# Antibody replacements against an orphan protein from Gammaproteobacteria

The target is an orphan protein from Gammaproteobacteria: MTNENKVIYSMTWFQPEEWQKLKETVDDPTSLDDSYENWKKGAEQAIRDFREKGQTVQKISVKIDKLLAWCNTQGLKPDAKARAQYAAYLAQQKASK

The starting antibody Fv, numbered sequentially along each chain, is the first reference: VH: QVQLVQSGAEVKKPGSSVKVSCKASGGSFIFNTFSWVRQAPGQGLEWMGWILPLYGTPNYAQKFQGRVIITADESSNTAYMELNSLKSEDTAVYYCAKAKPKLLKYDGVDPRQPLDIWGQGTMVTVSS VL: DIVLTQTPLSLPVSLGDQASISCRSSQSLLHSDGENYLHWYLQKPGQSPKLLIYKASNRASGVPDRFSGSGSGTDFTLKISRVEAEDLGVYFCSQTYDIDLITFGAGTKLELK

Here is the predicted structure of the unmutated complex.
């Protein structure tokens, strides 16, 4: 186990089957690309940009039904902040295994 | 407007430790970075490290690695910096300062933002 | 480490003068997103630093328009069009291009002649 003191960034990742549900349920729909394909292309570029700067980034797959359930337990609306927080939560659970 | 209020001044002996607190008022505690910056008397500013409570893992300047512990407690909206094995050259004012990371289009978080709010500073004097 | 070199280290002025402070970086601070991650702070006597300019040229909230920042890459300038008494203190440049080691310039003391 490394004792490296660097932040591991988490980026929310959606599989294509989640896309329609995401568009129907987000609190901020105008912040989304108009298609999954455009979203994926942009998201992949954002990850490459992070990695080119030497930052450690991991994709965290988010299932919309589980996100909504988690938001309910936290008293949160499913906006961009809540999604980022959920991805960080999932990443921490993965790291503790 | 977020405010940062730090714990009071401390006088310490060499070899001891100090833990400075930085209480943030306002929302969004986990979505701010909290940096610790010190200023020795008559000197410039020296960054020690930071924490983004969203991710929970601090990042330390190499000079302080092994001596500094930076933590955050979401329940109290408080960040902490503990400096161990104190030496006389650690005599300084210790500031906490925050930045608000940019939330990116793809739910990414970009922490490269300026330190926009600073605490009042905590004087730590290390003398025998 | 990204080294920031400020000039001058001391800048005596009369009130009403124009003032100019330089910050040179040991490497480019221009990020692939098109932004320069160079910021300016003012520390008045007995006070904490306060953000003046972020990302080279953007004034922070509440900062008077007599303050302006310019430059890109390795060379940056802070200008004060008409110095007022409240502007006296030490000016620091700082970079957040390398978030693993944030660094500051040594400071420029703006003081009365």
């Amino acid at each position: 186990m490394t004792n490296e003191n660097k932040v591991i960034y988490s980026m929310t990742w959606f599989q294509p089957e989640e896309w329609q549900k995401l568009k129907e349920t987000v609190d901020d729909p105008t912040s989304l690309d108009d298609s999954y394909e455009n979203w994926k292309k942009g998201a992949e570029q954002a990850i490459r940009d992070f990695r080119e700067k030497g930052q450690t980034v991991q994709k965290i797959s988010v299932k919309i039904d589980k996100l909504l359930a988690w938001c309910n337990t936290q008293g949160l609306k499913p906006d961009a902040k809540a999604r980022a927080q959920y991805a960080a939560y999932l990443a921490q659970q993965k790291a503790s295994k | 407007q977020v405010q940062l209020v730090q714990s009071g001044a401390e006088v310490k002996k060499p070899g001891s430790s100090v833990k400075v607190s930085c209480k943030a008022s306002g929302g969004s505690f986990i979505f701010n970075t909290f940096s610790w910056v010190r200023q020795a008397p008559g000197q410039g500013l020296e960054w020690m490290g930071w924490i983004l409570p969203l991710y929970g893992t601090p990042n330390y300047a190499q000079k302080f690695q092994g001596r500094v512990i930076i933590t955050a407690d979401e329940s109290s909206n408080t960040a902490y910096m503990e400096l161990n094995s104190l030496k006389s050259e650690d005599t300084a004012v210790y500031y906490c300062a925050k930045a608000k990371p940019k939330l990116l289009k793809y739910d990414g978080v970009d922490p490269r933002q300026p330190l926009d709010i600073w605490g009042q500073g905590t004087m730590v004097t290390v003398s025998s | 480490d990204i080294v920031l070199t400020q000039t001058p280290l001391s800048l005596p002025v009369s009130l009403g003068d124009q003032a100019s402070i330089s910050c040179r970086s040991s490497q480019s601070l221009l990020h692939s997103d098109g932004e320069n991650y160079l910021h300016w702070y003012l520390q008045k006597p007995g006070q904490s630093p306060k953000l003046l300019i972020y990302k080279a040229s953007n004034r922070a909230s509440g900062v008077p328009d007599r303050f302006s920042g310019s430059g890109s890459g390795t060379d940056f300038t802070l200008k004060i069009s008409r110095v007022e008494a409240e502007d006296l203190g030490v000016y620091f440049c700082s970079q957040t291009y390398d978030i693993d080691l944030i660094t500051f310039g040594a400071g420029t003391k703006l003081e009365l002649k």

All structures and effects on binding here are computed predictions, not measurements.

## Heavy-chain Pro58Val

How does Pro58Val change binding to the target?

It is predicted to erode binding severely. Heavy-chain Pro58, in CDR-H2, only grazes target Asn5 and Lys6, yet the valine mutant cannot be placed reliably on the target. Such faint contacts do not explain the loss, so proline's rigid ring may matter for the loop's shape.

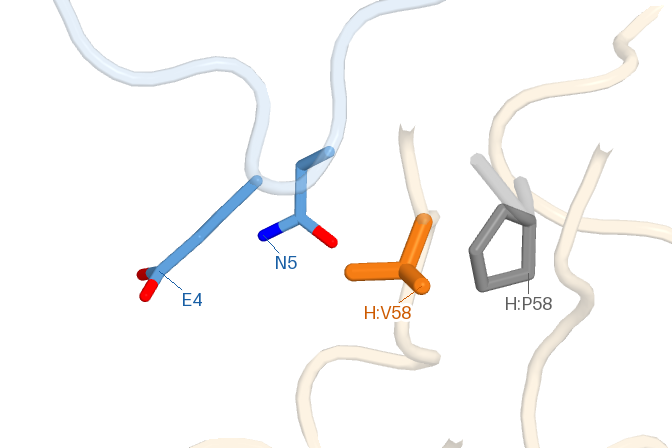
Heavy-chain Pro58Val near target Glu4 and Asn5, with the old side chain gray, the new one orange and target residues blue. Each close-up shows one of several predicted models, with close polar atoms joined by dashes; a bond that most other predictions lack is treated as absent in the text.

## Heavy-chain Leu54Ile

What does Leu54Ile do to recognition of the target?

Predicted recognition looks essentially the same, and leucine stays. Both CDR-H2 residues rest against target Gln85 and Ala88 and hydrogen-bond through their backbone to target Gln92. Isoleucine also reaches target Ala84, and heavy-chain Thr57 meets target Asn5, without evident benefit. This helical surface seems to accept either aliphatic shape.

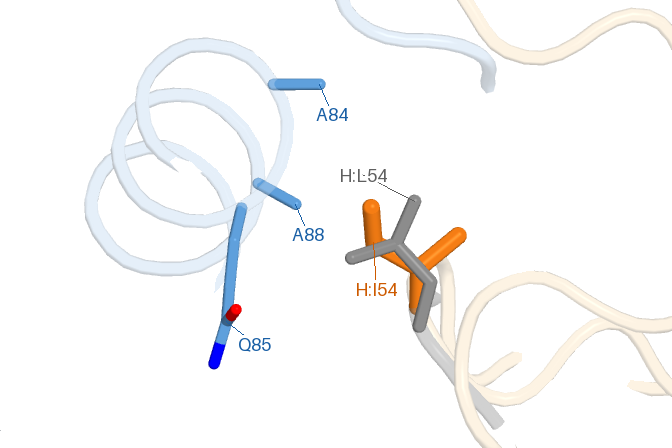
Heavy-chain Leu54Ile beside target Ala84, Gln85 and Ala88.

## Heavy-chain Pro111Gly

Is the Pro111Gly mutant better, worse or the same as the reference?

Far worse, by prediction. Heavy-chain Pro111, in CDR-H3, lies against target Tyr9, whereas the glycine mutant has no dependable bound arrangement. Glycine removes the ring and frees the backbone, which probably costs both packing and loop rigidity.

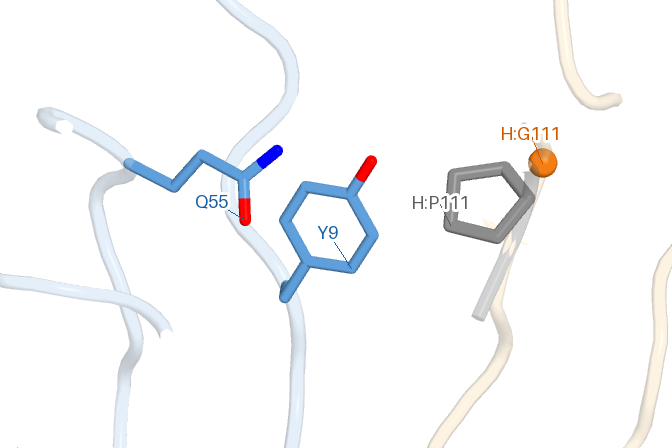
Heavy-chain Pro111Gly with target Tyr9 and Gln55.

## Heavy-chain Tyr55Pro

Does Tyr55Pro strengthen the antibody's hold on the target?

No, modelled binding gets much weaker. Heavy-chain Tyr55, in CDR-H2, nestles among target Val7, Tyr9, Ser10 and Ala88 and hydrogen-bonds to the backbone of that serine. With proline, the antibody's placement becomes uncertain. Proline offers neither an aromatic face nor a hydroxyl, and may also distort the loop.

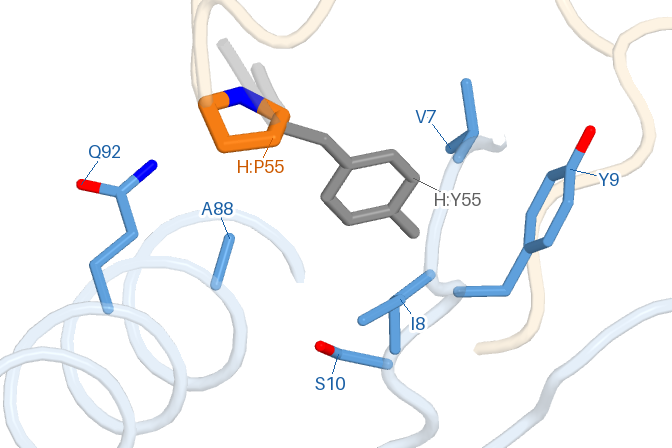
Heavy-chain Tyr55Pro laid onto the reference pose, with target Val7, Ile8, Tyr9, Ser10, Ala88 and Gln92.

## Heavy-chain Leu103Phe

Does Leu103Phe tend to improve or spoil binding?

It seems to do neither in the prediction, so it is not kept. Heavy-chain Leu103, in CDR-H3, contacts target Ala80 and Lys81, while phenylalanine retains only the lysine. Elsewhere, target Lys53 gains a salt bridge with light-chain Asp33 and a hydrogen bond between its backbone and heavy-chain Arg112, perhaps offsetting the lost packing.

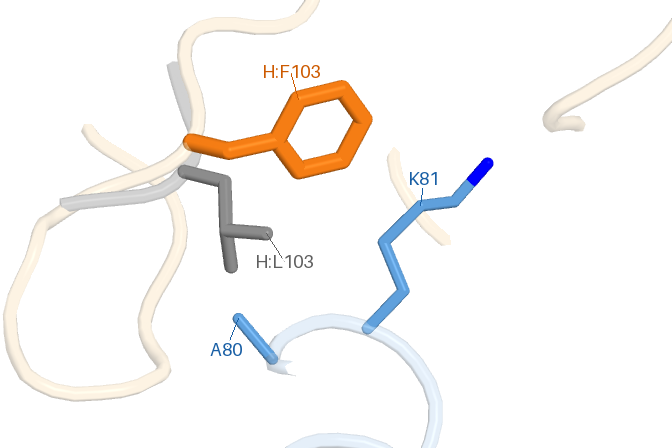
Heavy-chain Leu103Phe beside target Ala80 and Lys81.

## Heavy-chain Pro101Leu/Arg112Ser

Is binding lost with Pro101Leu/Arg112Ser?

No, a large gain is predicted, and this mutant becomes the reference. Of these CDR-H3 residues, only the old Arg112 even brushes target Lys53 and Gln55, and neither new one makes a lasting contact. However, heavy-chain Tyr106 now touches and hydrogen-bonds to target Asp33, and heavy-chain Val109 meets target Tyr9. The benefit therefore looks indirect, perhaps through a better-seated loop, and neither replacement can be credited alone.

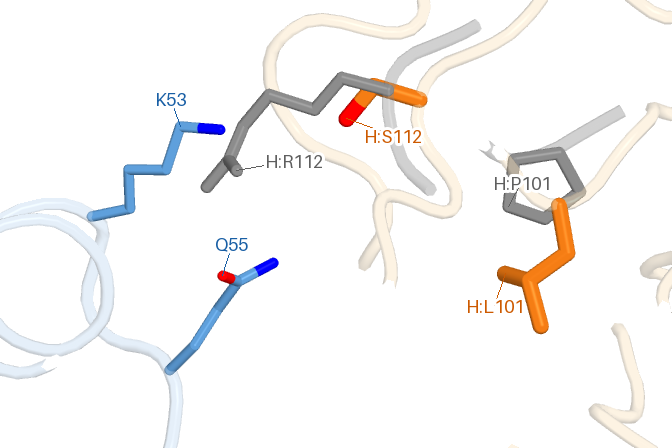
Heavy-chain Pro101Leu/Arg112Ser with target Lys53 and Gln55.

## Heavy-chain Pro58Thr

How does Pro58Thr change binding?

It erodes predicted binding. Threonine, like proline, only skims target Asn5. Heavy-chain Phe31 gains target Gln85, but packing is lost between heavy-chain Leu103 and target Ala80, and between light-chain Asp100 and target Lys6. As with valine, the likely cost is losing proline's constraint on CDR-H2.

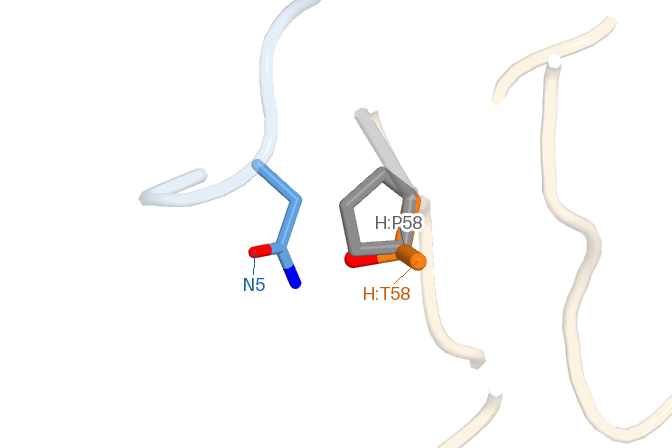
Heavy-chain Pro58Thr near target Asn5.

## Heavy-chain Phe31Tyr

How does Phe31Tyr affect recognition of the target?

Recognition is predicted to suffer. Heavy-chain Phe31, in CDR-H1, sits against target Lys81 and Ala84. Tyrosine keeps the lysine contact and adds hydrogen bonds to its backbone and to target Gln85, but loses the alanine. Those bonds may not repay the lost nonpolar contact and the cost of stripping water from a hydroxyl.

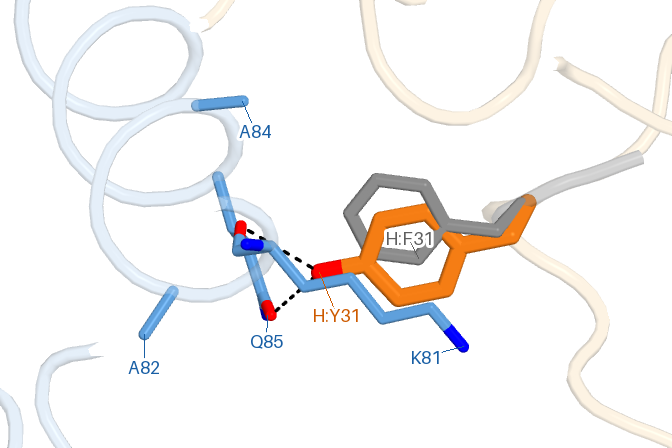
Heavy-chain Phe31Tyr beside target Lys81, Ala82, Ala84 and Gln85.

## Heavy-chain Gly108Leu

Does the Gly108Leu mutant bind better than the reference, worse or the same?

Better, as computed, and it becomes the reference. Heavy-chain Gly108, in CDR-H3, scarcely reaches target Met11, whereas leucine fits against target Met11, Phe50 and Val57. Covering this hydrophobic patch probably drives the gain. Heavy-chain Asp107 also picks up target Ala84 as heavy-chain Phe31 leaves it, and heavy-chain Tyr106 loses its packing with target Asp33.

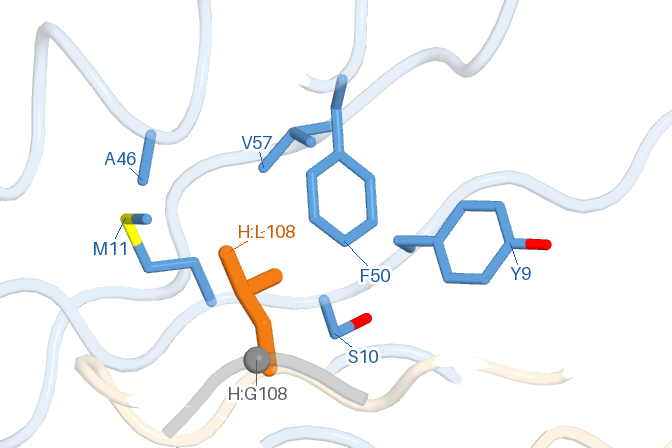
Heavy-chain Gly108Leu among target Tyr9, Ser10, Met11, Ala46, Phe50 and Val57.

## Heavy-chain Asp107Gly/Pro111Gly

Does Asp107Gly/Pro111Gly tighten the antibody's grip?

No, predicted binding gets weaker. Heavy-chain Asp107 forms a salt bridge with target Arg83, hydrogen-bonds to target Thr12, and packs against both and target Ala84. Glycine there makes only glancing contacts, while heavy-chain Gly111 loses target Tyr9. New contacts from heavy-chain Phe31 and Leu52 to target Gln85 and Val7, respectively, apparently cannot compensate. Both replacements may contribute, though the contacts do not explain why the drop is milder than for Pro111Gly alone in the starting design.

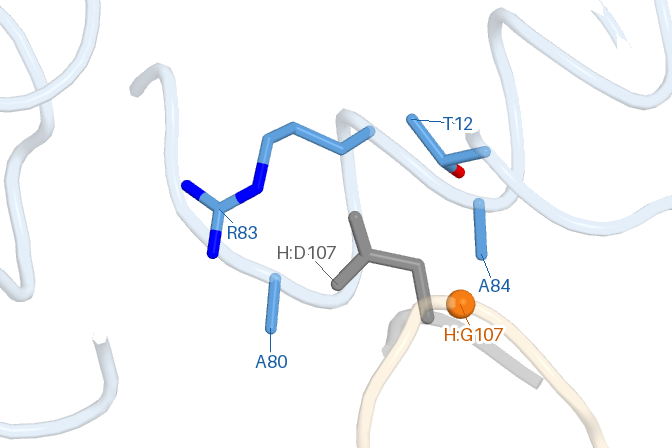
Heavy-chain Asp107Gly with target Thr12, Ala80, Arg83 and Ala84.

## Heavy-chain Lys105Arg/Leu108Phe

Is Lys105Arg/Leu108Phe likely to improve binding or spoil it?

It is expected to spoil it badly. In CDR-H3, arginine preserves lysine's salt bridge with target Asp33, and phenylalanine adds target Ala46 and Ile47 to leucine's contacts. However, heavy-chain Tyr106 loses target Ala46, and heavy-chain Asp107 loses target Ala84 and its hydrogen bond to target Thr12, while gaining target Ala80. The bulkier ring may displace its neighbours, but the two replacements are not tested separately.

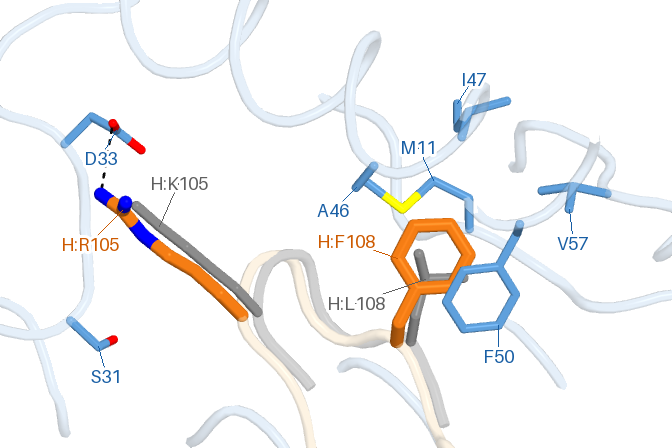
Heavy-chain Lys105Arg/Leu108Phe with target Met11, Ser31, Asp33, Ala46, Ile47, Phe50 and Val57.

## Heavy-chain Leu54Met/Gly56Asp

Is binding lost with Leu54Met/Gly56Asp?

No, predicted binding is roughly preserved, and the reference stands. In CDR-H2, methionine keeps target Ala88 and the backbone bond to target Gln92 but gives up target Gln85. Aspartate, like glycine, hardly meets target Gln92. Elsewhere, heavy-chain Phe31 takes up target Gln85 and heavy-chain Thr57 reaches target Val7. These gains may balance losses that include the backbone bond from heavy-chain Tyr55 to target Gln92.

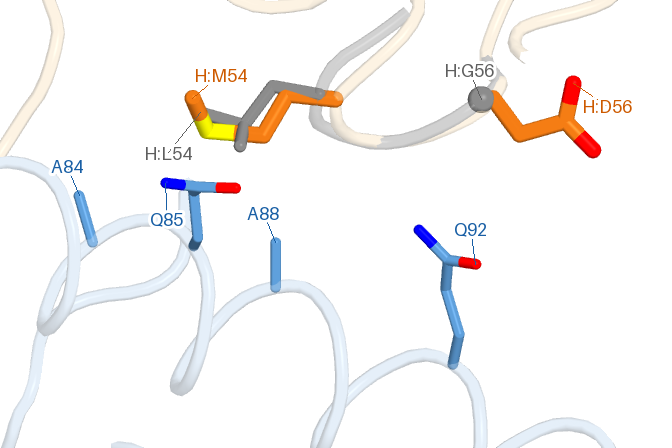
Heavy-chain Leu54Met/Gly56Asp beside target Ala84, Gln85, Ala88 and Gln92.

## Heavy-chain Lys100Glu

Briefly, what does Lys100Glu do to binding?

It leaves computed binding about as it is and is not carried forward. Neither residue at this CDR-H3 position engages the target consistently, which probably explains why reversing the charge matters so little.

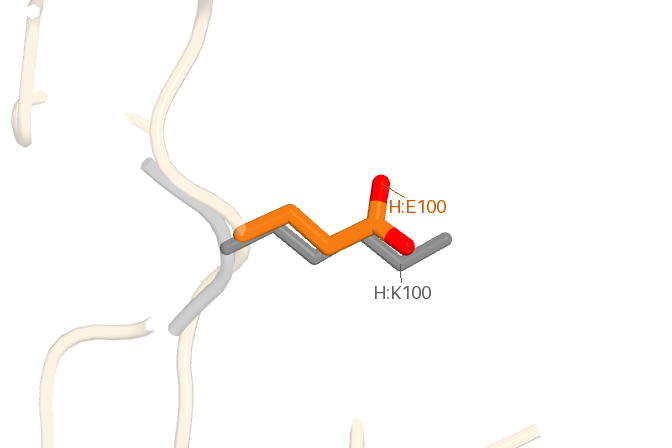
Heavy-chain Lys100Glu, with no target residue close enough to be drawn.

## Heavy-chain Ser28Asp

What effect does Ser28Asp have on recognition?

Modelled recognition looks essentially the same, so serine stays. In the reference, heavy-chain Ser28 of CDR-H1 only brushes target Lys81, and aspartate turns this into a salt bridge. Water may compete for both charges, leaving little net gain.

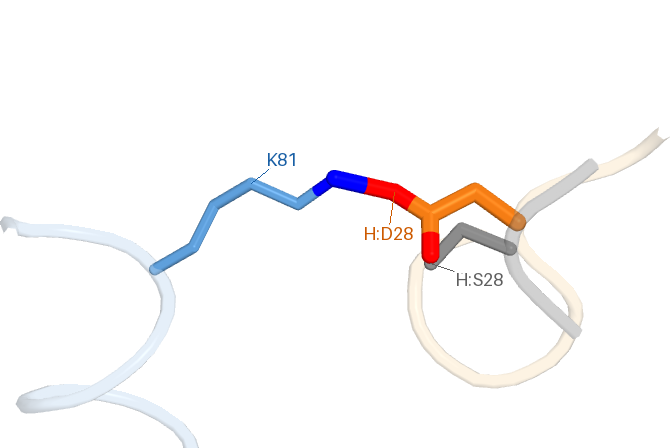
Heavy-chain Ser28Asp beside target Lys81.

## Heavy-chain Tyr55Ile/Asp107Gly

Is the Tyr55Ile/Asp107Gly mutant better, worse or the same as the reference?

Its predicted binding is far worse. Isoleucine retains target Val7 and Tyr9 and the backbone bond to target Gln92, but loses target Ala88 and Ser10, including the hydrogen bond to that serine. Glycine again removes the links to target Arg83 and Thr12. Among other shifts, heavy-chain Leu108 trades target Val57 for Ala46. Weakening two anchors at once plausibly explains the drop, though each one's share is unknown.

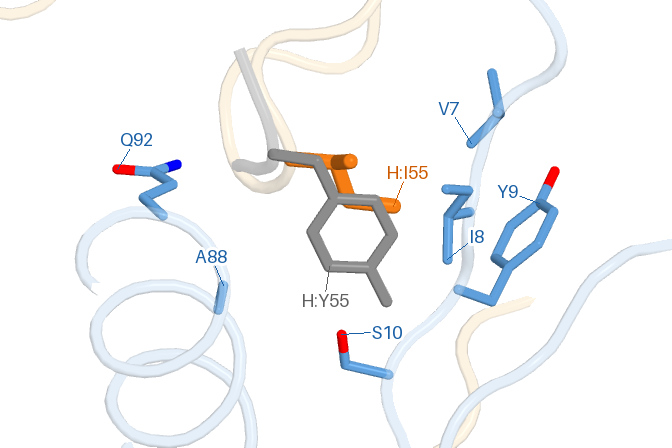
Heavy-chain Tyr55Ile with target Val7, Ile8, Tyr9, Ser10, Ala88 and Gln92.

## Heavy-chain Pro101Leu/Gly108Leu/Arg112Ser

The best design overall carries these three replacements. Its interface is modelled with confidence, and it is predicted to bind far better than the start.

Its sequence is: VH: QVQLVQSGAEVKKPGSSVKVSCKASGGSFIFNTFSWVRQAPGQGLEWMGWILPLYGTPNYAQKFQGRVIITADESSNTAYMELNSLKSEDTAVYYCAKAKLKLLKYDLVDPSQPLDIWGQGTMVTVSS VL: DIVLTQTPLSLPVSLGDQASISCRSSQSLLHSDGENYLHWYLQKPGQSPKLLIYKASNRASGVPDRFSGSGSGTDFTLKISRVEAEDLGVYFCSQTYDIDLITFGAGTKLELK

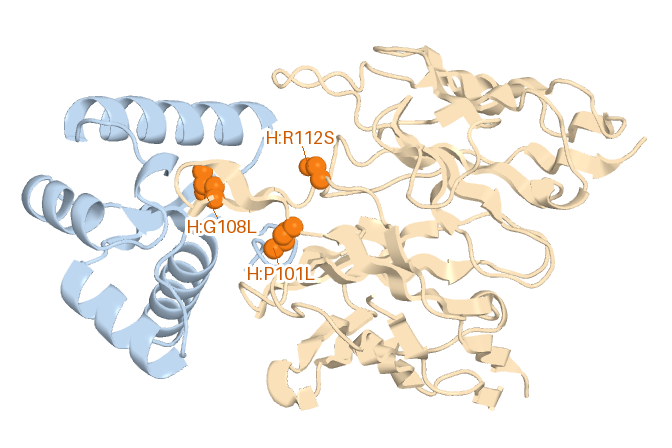
The whole final complex, with the target pale blue, the antibody pale orange and the heavy-chain Pro101Leu/Gly108Leu/Arg112Ser side chains as orange spheres.

The predictions favor an interface carried mainly by the heavy chain. In CDR-H3, they favor aliphatic Leu108 on the target's Met11, Phe50 and Val57, acidic Asp107 at the target's Arg83 and Thr12, and rigid Pro111 against the target's Tyr9. Heavy-chain Leu101 and Ser112, as a pair, appear to help indirectly. Heavy-chain Tyr106 covers the target helix from Trp39 to Ala46, though it is never varied, and heavy-chain Lys105 supplies a positive charge for target Asp33.

In the other heavy-chain loops, the predictions favor the ring and hydroxyl of Tyr55, proline at 58 and phenylalanine at 31. Heavy-chain positions 54 and 103 tolerate the other hydrophobic side chains tried. The predictions argue against replacing heavy-chain Tyr55, Pro58 or Pro111, adding a hydroxyl at 31, combinations that strip Asp107, and enlarging 105 and 108 together. They reward filling the target's hydrophobic patch while preserving the existing anchors more than simply adding hydrogen bonds or salt bridges.